A tryptophan on a helix of the Immunity protein 30 domain-containing protein from Bacteroidota marked the site in question, a broad aromatic side chain among charged and polar neighbors. Against this target, a series of nanobody (VHH) mutants was ranked, each relative to the baseline, the best design up to that point. All structures and effects came from comparing computed complexes, and none was measured.

Target sequence: MDIETLVQRLNAINPNDESLYEVDAIIALLNNLDVHEAKKAIEPLLKIFERLDEGHYDGVLWSIIHGIEGLKEYEDDLIVSVNRCPNEYNLLMINRILNSGQRTFKSTDYLSLLQDLHRDNKLSPYLKGEIGDYIDRHS

Starting nanobody: EVQLVESGGGLVQPGRSLTLSCAASGFTVRDAYMGWYRQAPGKQRELVAAIYGSYINYADSVKGRFTISRDNAKNSIYLQMNSLRPEDTALYYCAADLMRTGGEYWGQGTQVTVSS

Computed backbone of the complex, before any changes:
């Protein structure tokens, strides 16, 4: 199965219903592709988090995190995702990068990015609480 | 300090069964994404089974033969391996992902060898 078909399947996932569970099979199929082709799935995988209802928890969401991290070189796409639609999971991925000791990527300082988001009045109290906790951990 | 200690590996004949155990300390397995991974010589490490809350996932190659379970009172996870095949031969790792505290934690691995 080619990457374009797998991307179409990822884009069709509604993470708030049973279609979310298809993601494990898609990630397994990505592992059979050339790595440059498989990296094309990073943005579609991040967009699943962007469609997720706030506070929705499911163990399969960890498969998405692990899938993206295993592909490597995801930082550009992650930063774009955070700026477009900050959410519980892409912010968690920023915190995971900070936990590893990486403070910057190209022109982006991760702690500064979180501080800017924390000052954004458009974000929910729930997300601002999460961001505040991450800032405290790394300050 | 987070620690994961695997046990139960060994040499076993094809078609037989083996149970792997992983005792965790420094965190509660109930709250973590826990998994069994394996790595055969010359191959990449692959997921075998994972458990998080009520969510359980298996690699296709082990579905119907392997069962992951969690005992919160003993702070441990297990892998029951039935109908073992030579291709199941690998170093099996217990792993934990602690979400917000970040990082993956790995045990030392326990060798499973399936050979006639």
């Amino acid at each position: 199965m080619d990457i374009e078909t797998l991307v179409q399947r990822l884009n069709a996932i509604n993470p708030n219903d049973e279609s979310l569970y298809e993601v494990d099979a898609i990630i397994a199929l990505l592992n059979n592709l050339d790595v440059h082709e498989a990296k094309k799935a990073i943005e579609p995988l991040l967009k699943i988090f962007e469609r997720l209802d706030e506070g929705h928890y499911d163990g399969v969401l960890w498969s998405i995190i692990h899938g993206i991290e295993g592909l490597k070189e995801y930082e550009d796409d992650l930063i774009v995702s955070v700026n477009r639609c900050p959410n519980e999971y892409n912010l968690l991925m920023i915190n995971r990068i900070l936990n590893s000791g990486q403070r910057t990527f190209k022109s982006t300082d991760y702690l500064s990015l979180l501080q800017d988001l924390h000052r954004d009045n458009k974000l929910s109290p729930y997300l601002k609480g999460e961001i505040g906790d991450y800032i405290d951990r790394h300050s | 300090e987070v620690q994961l200690v695997e046990s139960g590996g060994g040499l076993v004949q094809p078609g037989r069964s083996l149970t792997l155990s992983c005792a965790a300390s420094g965190f509660t397995v109930r709250d973590a994404y826990m998994g069994w991974y394996r790595q055969a010589p010359g191959k990449q490490r692959e997921l075998v089974a994972a458990i998080y809350g009520s969510y359980i996932n298996y690699a296709d190659s082990v579905k119907g033969r392997f069962t992951i379970s969690r005992d919160n009172a003993k702070n441990s996870i297990y892998l029951q391996m039935n109908s073992l095949r030579p291709e199941d031969t690998a170093l099996y790792y217990c792993a934990a992902d602690l979400m917000r505290t970040g990082g993956e934690y790995w045990g030392q691995g326990t060798q499973v060898t399936v050979s006639s």

Residues were numbered sequentially along each chain, without an antibody scheme. At the start, the target's Trp62 was contacted by binder Tyr33 in CDR1, Tyr52 in CDR2, and Asp97 and Met99 in CDR3. CDR2 also reached the target's Asp24, while CDR3 extended toward its Asn95 and Arg96.

The first mutant, Y55H/N57R, altered CDR2. Binder Tyr55 had hydrogen-bonded to target Asp24 and rested on Gly59 and Val60, while Asn57 only grazed Asp24. The mutant was expected to bind far more weakly than the baseline. It could not be placed reliably on the target, so no contacts explained the loss, and neither substitution could be blamed alone.

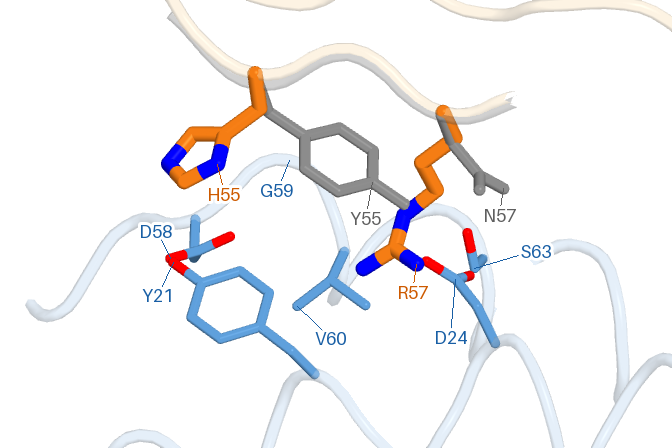
Y55H/N57R laid onto the earlier pose, with old side chains in gray, new ones in orange, and target residues including Asp24, Gly59 and Val60 in blue. Dashes in these pictures mark polar contacts in a single prediction; the text follows the consensus of the predictions, so the two can differ.

Y52L/N57K replaced binder Tyr52, which lay against target Gly59 and Trp62, together with the lightly engaged Asn57. The computed verdict was a large gain, and this mutant became the baseline. Leu52 still touched Trp62, while Lys57 lay along target Asp24, formed a salt bridge with it and hydrogen-bonded to Ser63. Binder Met99 also gained a backbone hydrogen bond to target Arg96. A flexible, positive side chain beside an aspartate was a plausible source of the gain, though this pair did not isolate it.

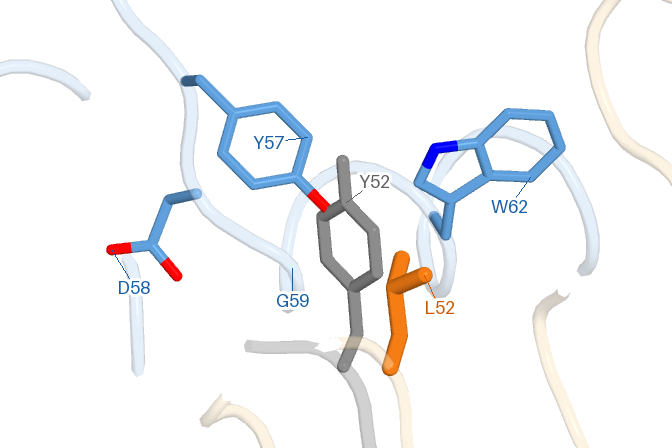
Y52L beside target Tyr57, Asp58, Gly59 and Trp62.

E104T changed a CDR3 glutamate that had no lasting target contact in the baseline. Put simply, the nanobody was predicted to hold on more tightly, and the substitution was carried forward. Thr104 hydrogen-bonded to target Arg96. The short, neutral hydroxyl side chain probably helped through that bond, and perhaps by removing a negative charge that had sat near target Glu69 in the starting complex.

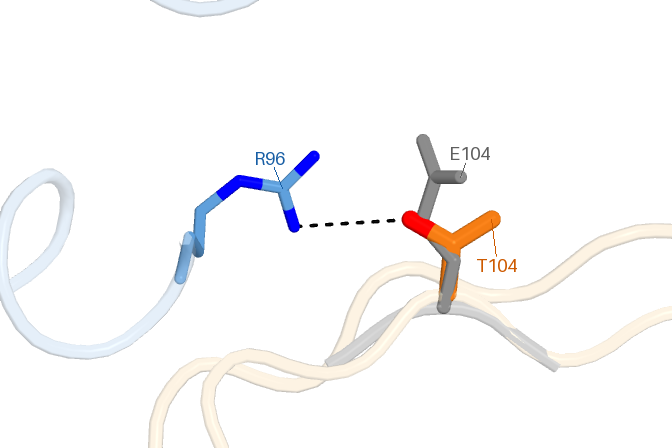
E104T and target Arg96, with the old binder laid onto the new pose.

G102Q added a side chain to binder Gly102 in CDR3, whose backbone hydrogen-bonded to target Arg96. By the model's reckoning, this was a much weaker binder than the baseline. Gln102 lacked that bond and merely brushed target Asn99. Glycine permits close approaches and backbone angles that other residues resist, and the loop may have needed that freedom.

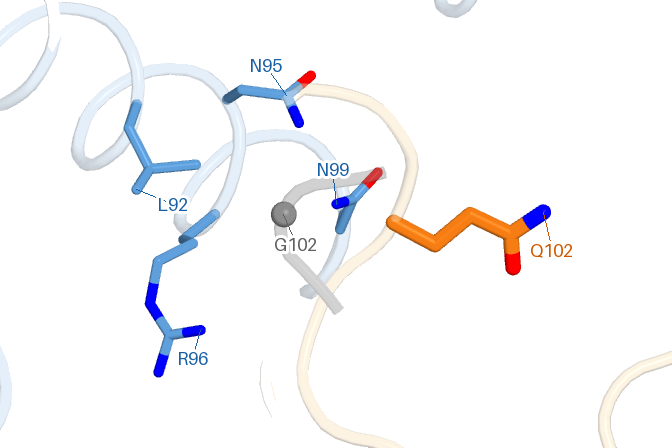
G102Q with target Leu92, Asn95, Arg96 and Asn99.

Y55V/D97F involved two loops. Binder Tyr55 now touched target Tyr21, Gly59 and Val60 and hydrogen-bonded to Asp24 and Ser63. Binder Asp97 lay against target Trp62, with a hydrogen bond to His66 and a salt bridge to Arg96. In summary, predicted binding went steeply downward. No dependable pose emerged to explain it, although neither hydrophobic replacement could have supplied the polar bonds of the original side chains.

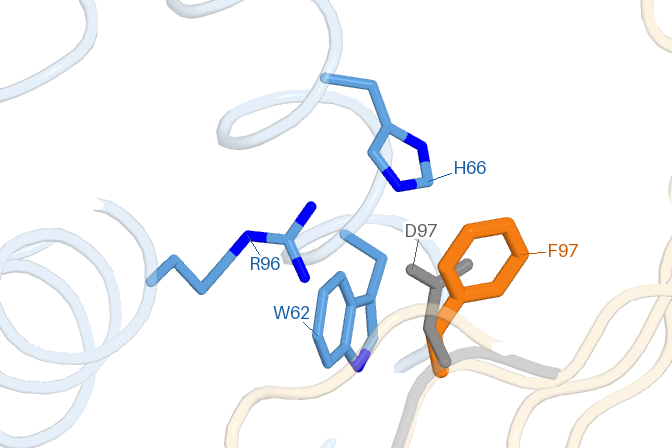
D97F with target Trp62, His66 and Arg96.

D97I/G103Y again replaced Asp97, the partner of target Trp62, His66 and Arg96, along with CDR3 Gly103, which skimmed target Arg96 and Asn99. The modeled complex suggested much looser binding than the baseline. The nanobody adopted a different pose, with Ile97 against target Glu22 and Ala25 and Tyr103 lacking a steady partner. Losing the aspartate's polar bonds may have unseated it, but so might the bulk added at 103.

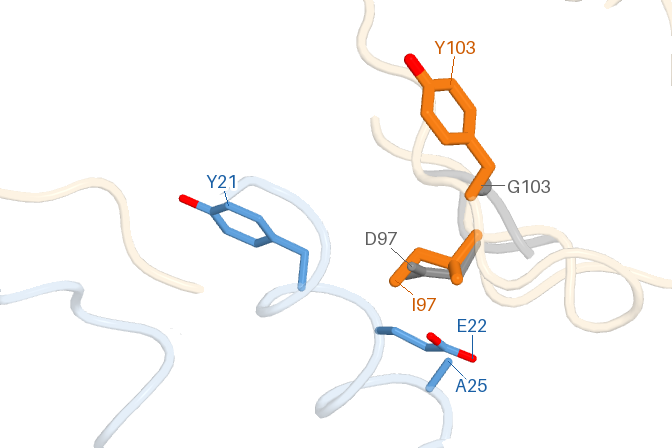
D97I/G103Y near target Tyr21, Glu22 and Ala25, with the old binder laid onto the new pose.

L52I/L98N exchanged two binder leucines. In the baseline, Leu52 sat against target Tyr57 and Gly59, and Leu98 in CDR3 made marginal contact with Trp62. Binding was expected to be far weaker. Ile52 kept both contacts and added Trp62, while Asn98 had no consistent partner, so the contacts hardly explained so large a drop. Leu98 might have supported the shape of CDR3, but it was never changed alone.

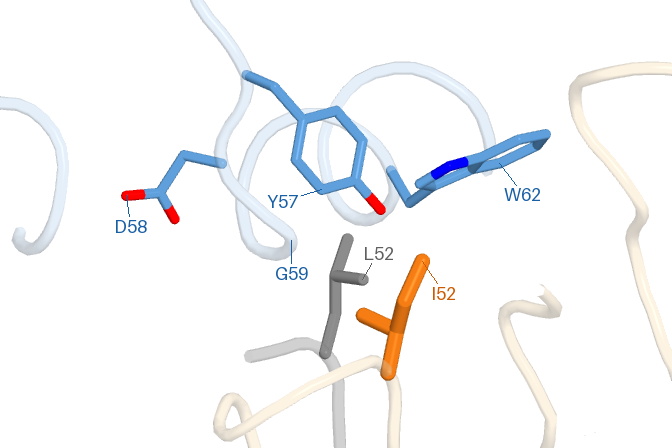
L52I against target Tyr57, Asp58, Gly59 and Trp62.

Y55H by itself replaced the CDR2 tyrosine that covered target Tyr21, Gly59 and Val60 and bonded to Asp24 and Ser63. The computed verdict was a loss. His55 preserved the packing and the Asp24 bond but not the bond to Ser63. Its shorter ring apparently could not serve both polar partners as the tyrosine did.

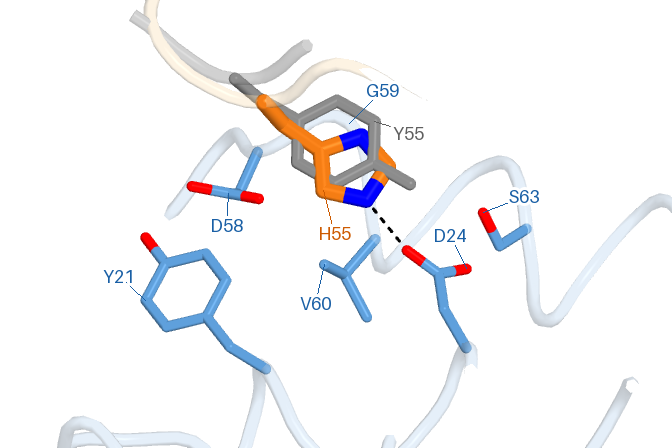
Y55H among target Tyr21, Asp24, Gly59, Val60 and Ser63.

L52Y restored the starting residue where binder Leu52 touched target Tyr57 and Gly59. In plain terms, the mutant was predicted to stick about as well as before, so Leu52 stayed. Tyr52 additionally reached target Asp58 and Trp62, without evident benefit. Since leucine and tyrosine were interchangeable here, the earlier gain from Y52L/N57K probably owed most to the lysine.

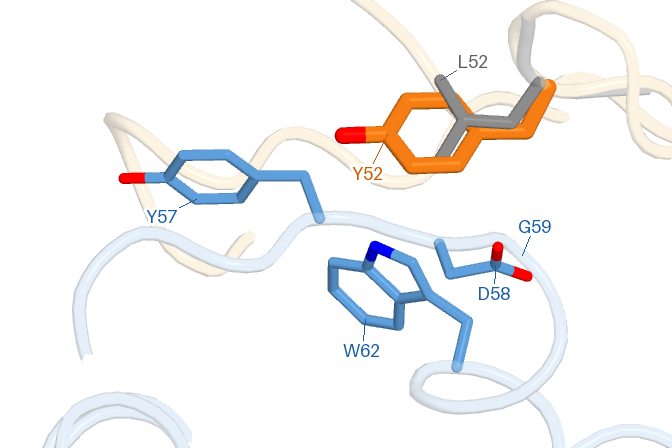
L52Y alongside target Tyr57, Asp58, Gly59 and Trp62.

G102R put a long, positive side chain on the binder glycine whose backbone bonded to target Arg96. The model judged it a far weaker binder than the baseline. The bond disappeared and Arg102 came close to target Arg137, while binder Arg100 gained packing against target Glu130. Repulsion between like charges may have contributed, but neutral glutamine had also fared badly, which pointed to the loss of glycine itself.

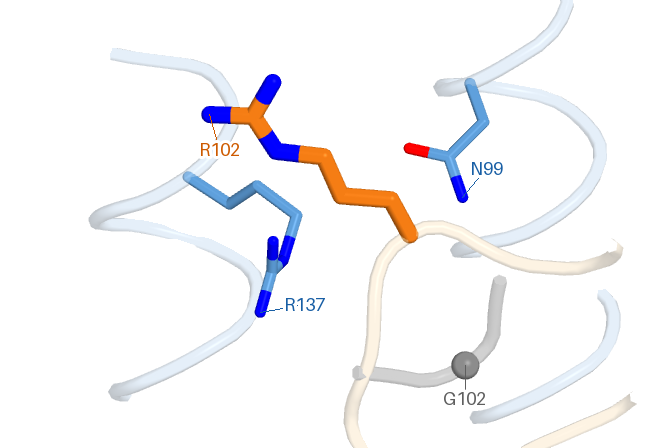
G102R near target Asn99 and Arg137, with the old binder laid onto the new pose.

L52K/L98T replaced binder Leu52, seated on target Tyr57 and Gly59, and binder Leu98, at the fringe of Trp62. The predicted direction of binding was sharply downward. Lys52 lay against Gly59 and Trp62, and Thr98 still grazed Trp62, leaving no clear explanation in the contacts. Both mutants with a polar residue at 98 had now fallen far, consistent with a structural role for that leucine, although both had also altered 52.

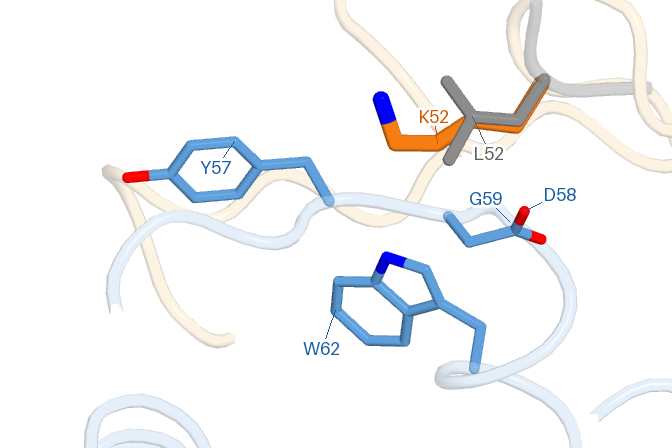
L52K next to target Tyr57, Asp58, Gly59 and Trp62.

S54E/G103D introduced two acids. Binder Ser54 in CDR2 had no regular target contact, and Gly103 only lightly touched target Arg96 and Asn99. The modeled complex suggested tighter binding, and both substitutions entered the baseline. Asp103 hydrogen-bonded to target Asn99 and formed a salt bridge with Arg137, against which binder Thr101 now also packed. Glu54 remained unengaged, so the aspartate's charge pairing seemed the likelier cause, though it was not tested separately.

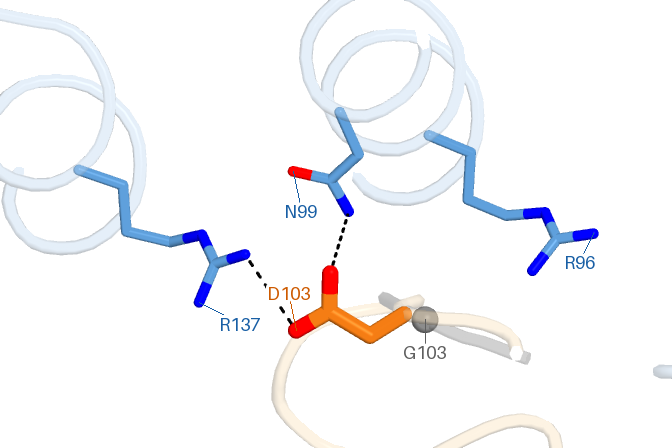
G103D with target Arg96, Asn99 and Arg137.

G102Q was then made in this new baseline, where Gly102 still bonded through its backbone to target Arg96. The mutant was expected to show much weaker binding. Gln102 only brushed target Asn99 and Arg137, and binder Thr101 lost its packing on Arg137 and its backbone bonds to Asn95 and Asn99. New contacts from binder Asp31 to target Tyr57, and from binder Met99 to target Trp62 and Tyr89, did not compensate. A side chain at 102 seemed to dislodge the adjoining stretch of loop.

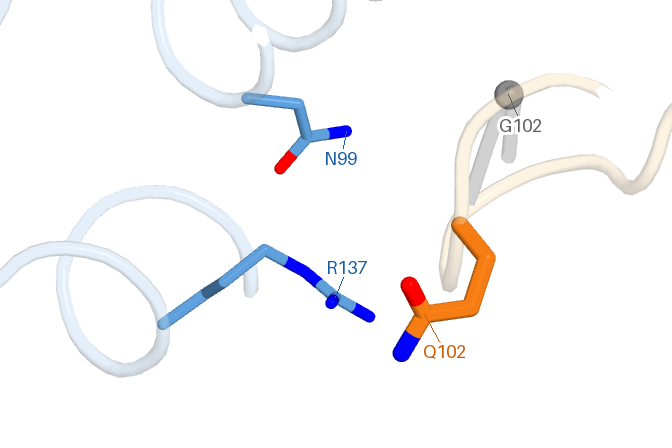
G102Q near target Asn99 and Arg137, with the old binder laid onto the new pose.

T101N changed the CDR3 threonine that rested on target Arg137 and made backbone hydrogen bonds to Asn95 and Asn99. The computed verdict was neutral, and Thr101 was retained. Asn101 made all the same contacts, presumably because bonds formed by the backbone could survive an exchange between small polar side chains.

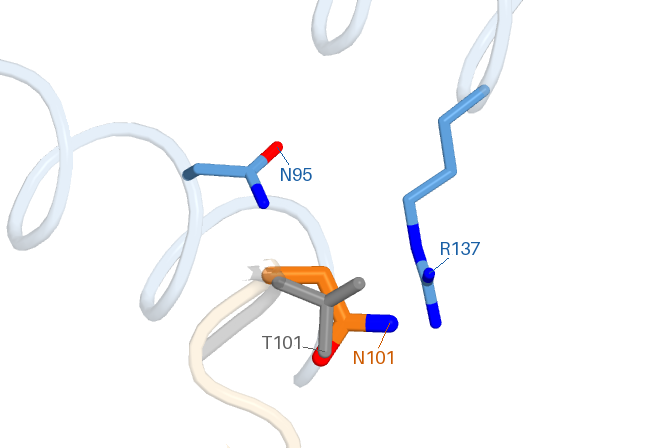
T101N with target Asn95 and Arg137.

Y55H was also made in this baseline, in which binder Tyr55 bonded to target Asp24 and Ser63 and lay over Gly59 and Val60. Put simply, the predicted grip was less tight, and the tyrosine stayed. His55 kept the packing and the Asp24 bond, but both it and binder Lys57 lost their bonds to Ser63. This again suggested that tyrosine's reach helped sustain the polar network there.

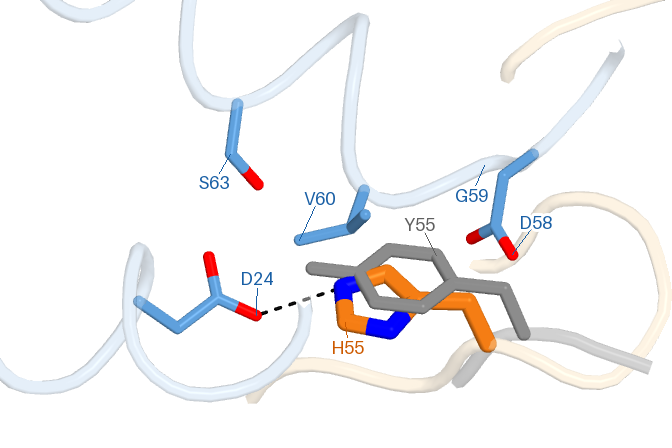
Y55H with target Asp24, Gly59, Val60 and Ser63.

The best design overall carried Y52L/S54E/N57K/G103D/E104T. It ranked far above the start, and its interface was predicted with confidence.

Final nanobody: EVQLVESGGGLVQPGRSLTLSCAASGFTVRDAYMGWYRQAPGKQRELVAAILGEYIKYADSVKGRFTISRDNAKNSIYLQMNSLRPEDTALYYCAADLMRTGDTYWGQGTQVTVSS

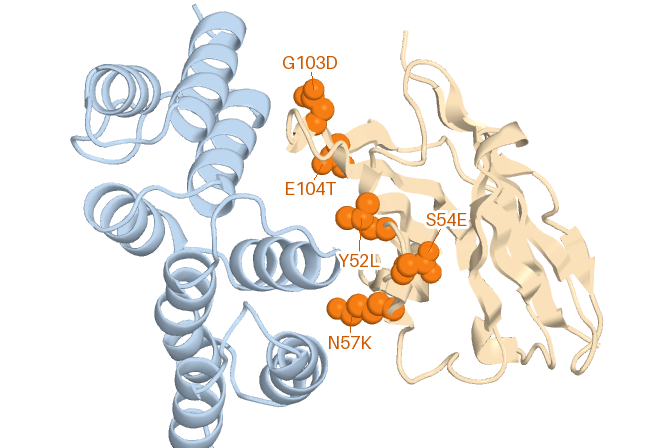
The whole final complex, with the target in pale blue, the binder in pale orange, and side chains that differ from the start as orange spheres.

Taken together, the predictions favored a binder that packed against the target's Trp62 and met the surrounding charges with opposite ones. At the center, binder Tyr33, which was never varied, lay against target Trp62 and His66, while the short acid Asp97 engaged Trp62, His66 and Arg96. In CDR2, they favored tyrosine at 55 and lysine at 57 to share target Asp24 and Ser63, with either leucine or tyrosine at 52 over target Gly59. In CDR3, they accepted threonine or asparagine at 101 and favored glycine at 102, aspartate at 103 facing target Asn99 and Arg137, and a small hydroxyl side chain at 104 for target Arg96. Binder Arg100, also unvaried, supplied a salt bridge to target Asp133.

The predictions argued most directly against a long side chain at binder position 102 and against histidine at 55. On the less certain evidence of paired substitutions, they also disfavored a hydrophobic replacement for Asp97 and a polar replacement for Leu98.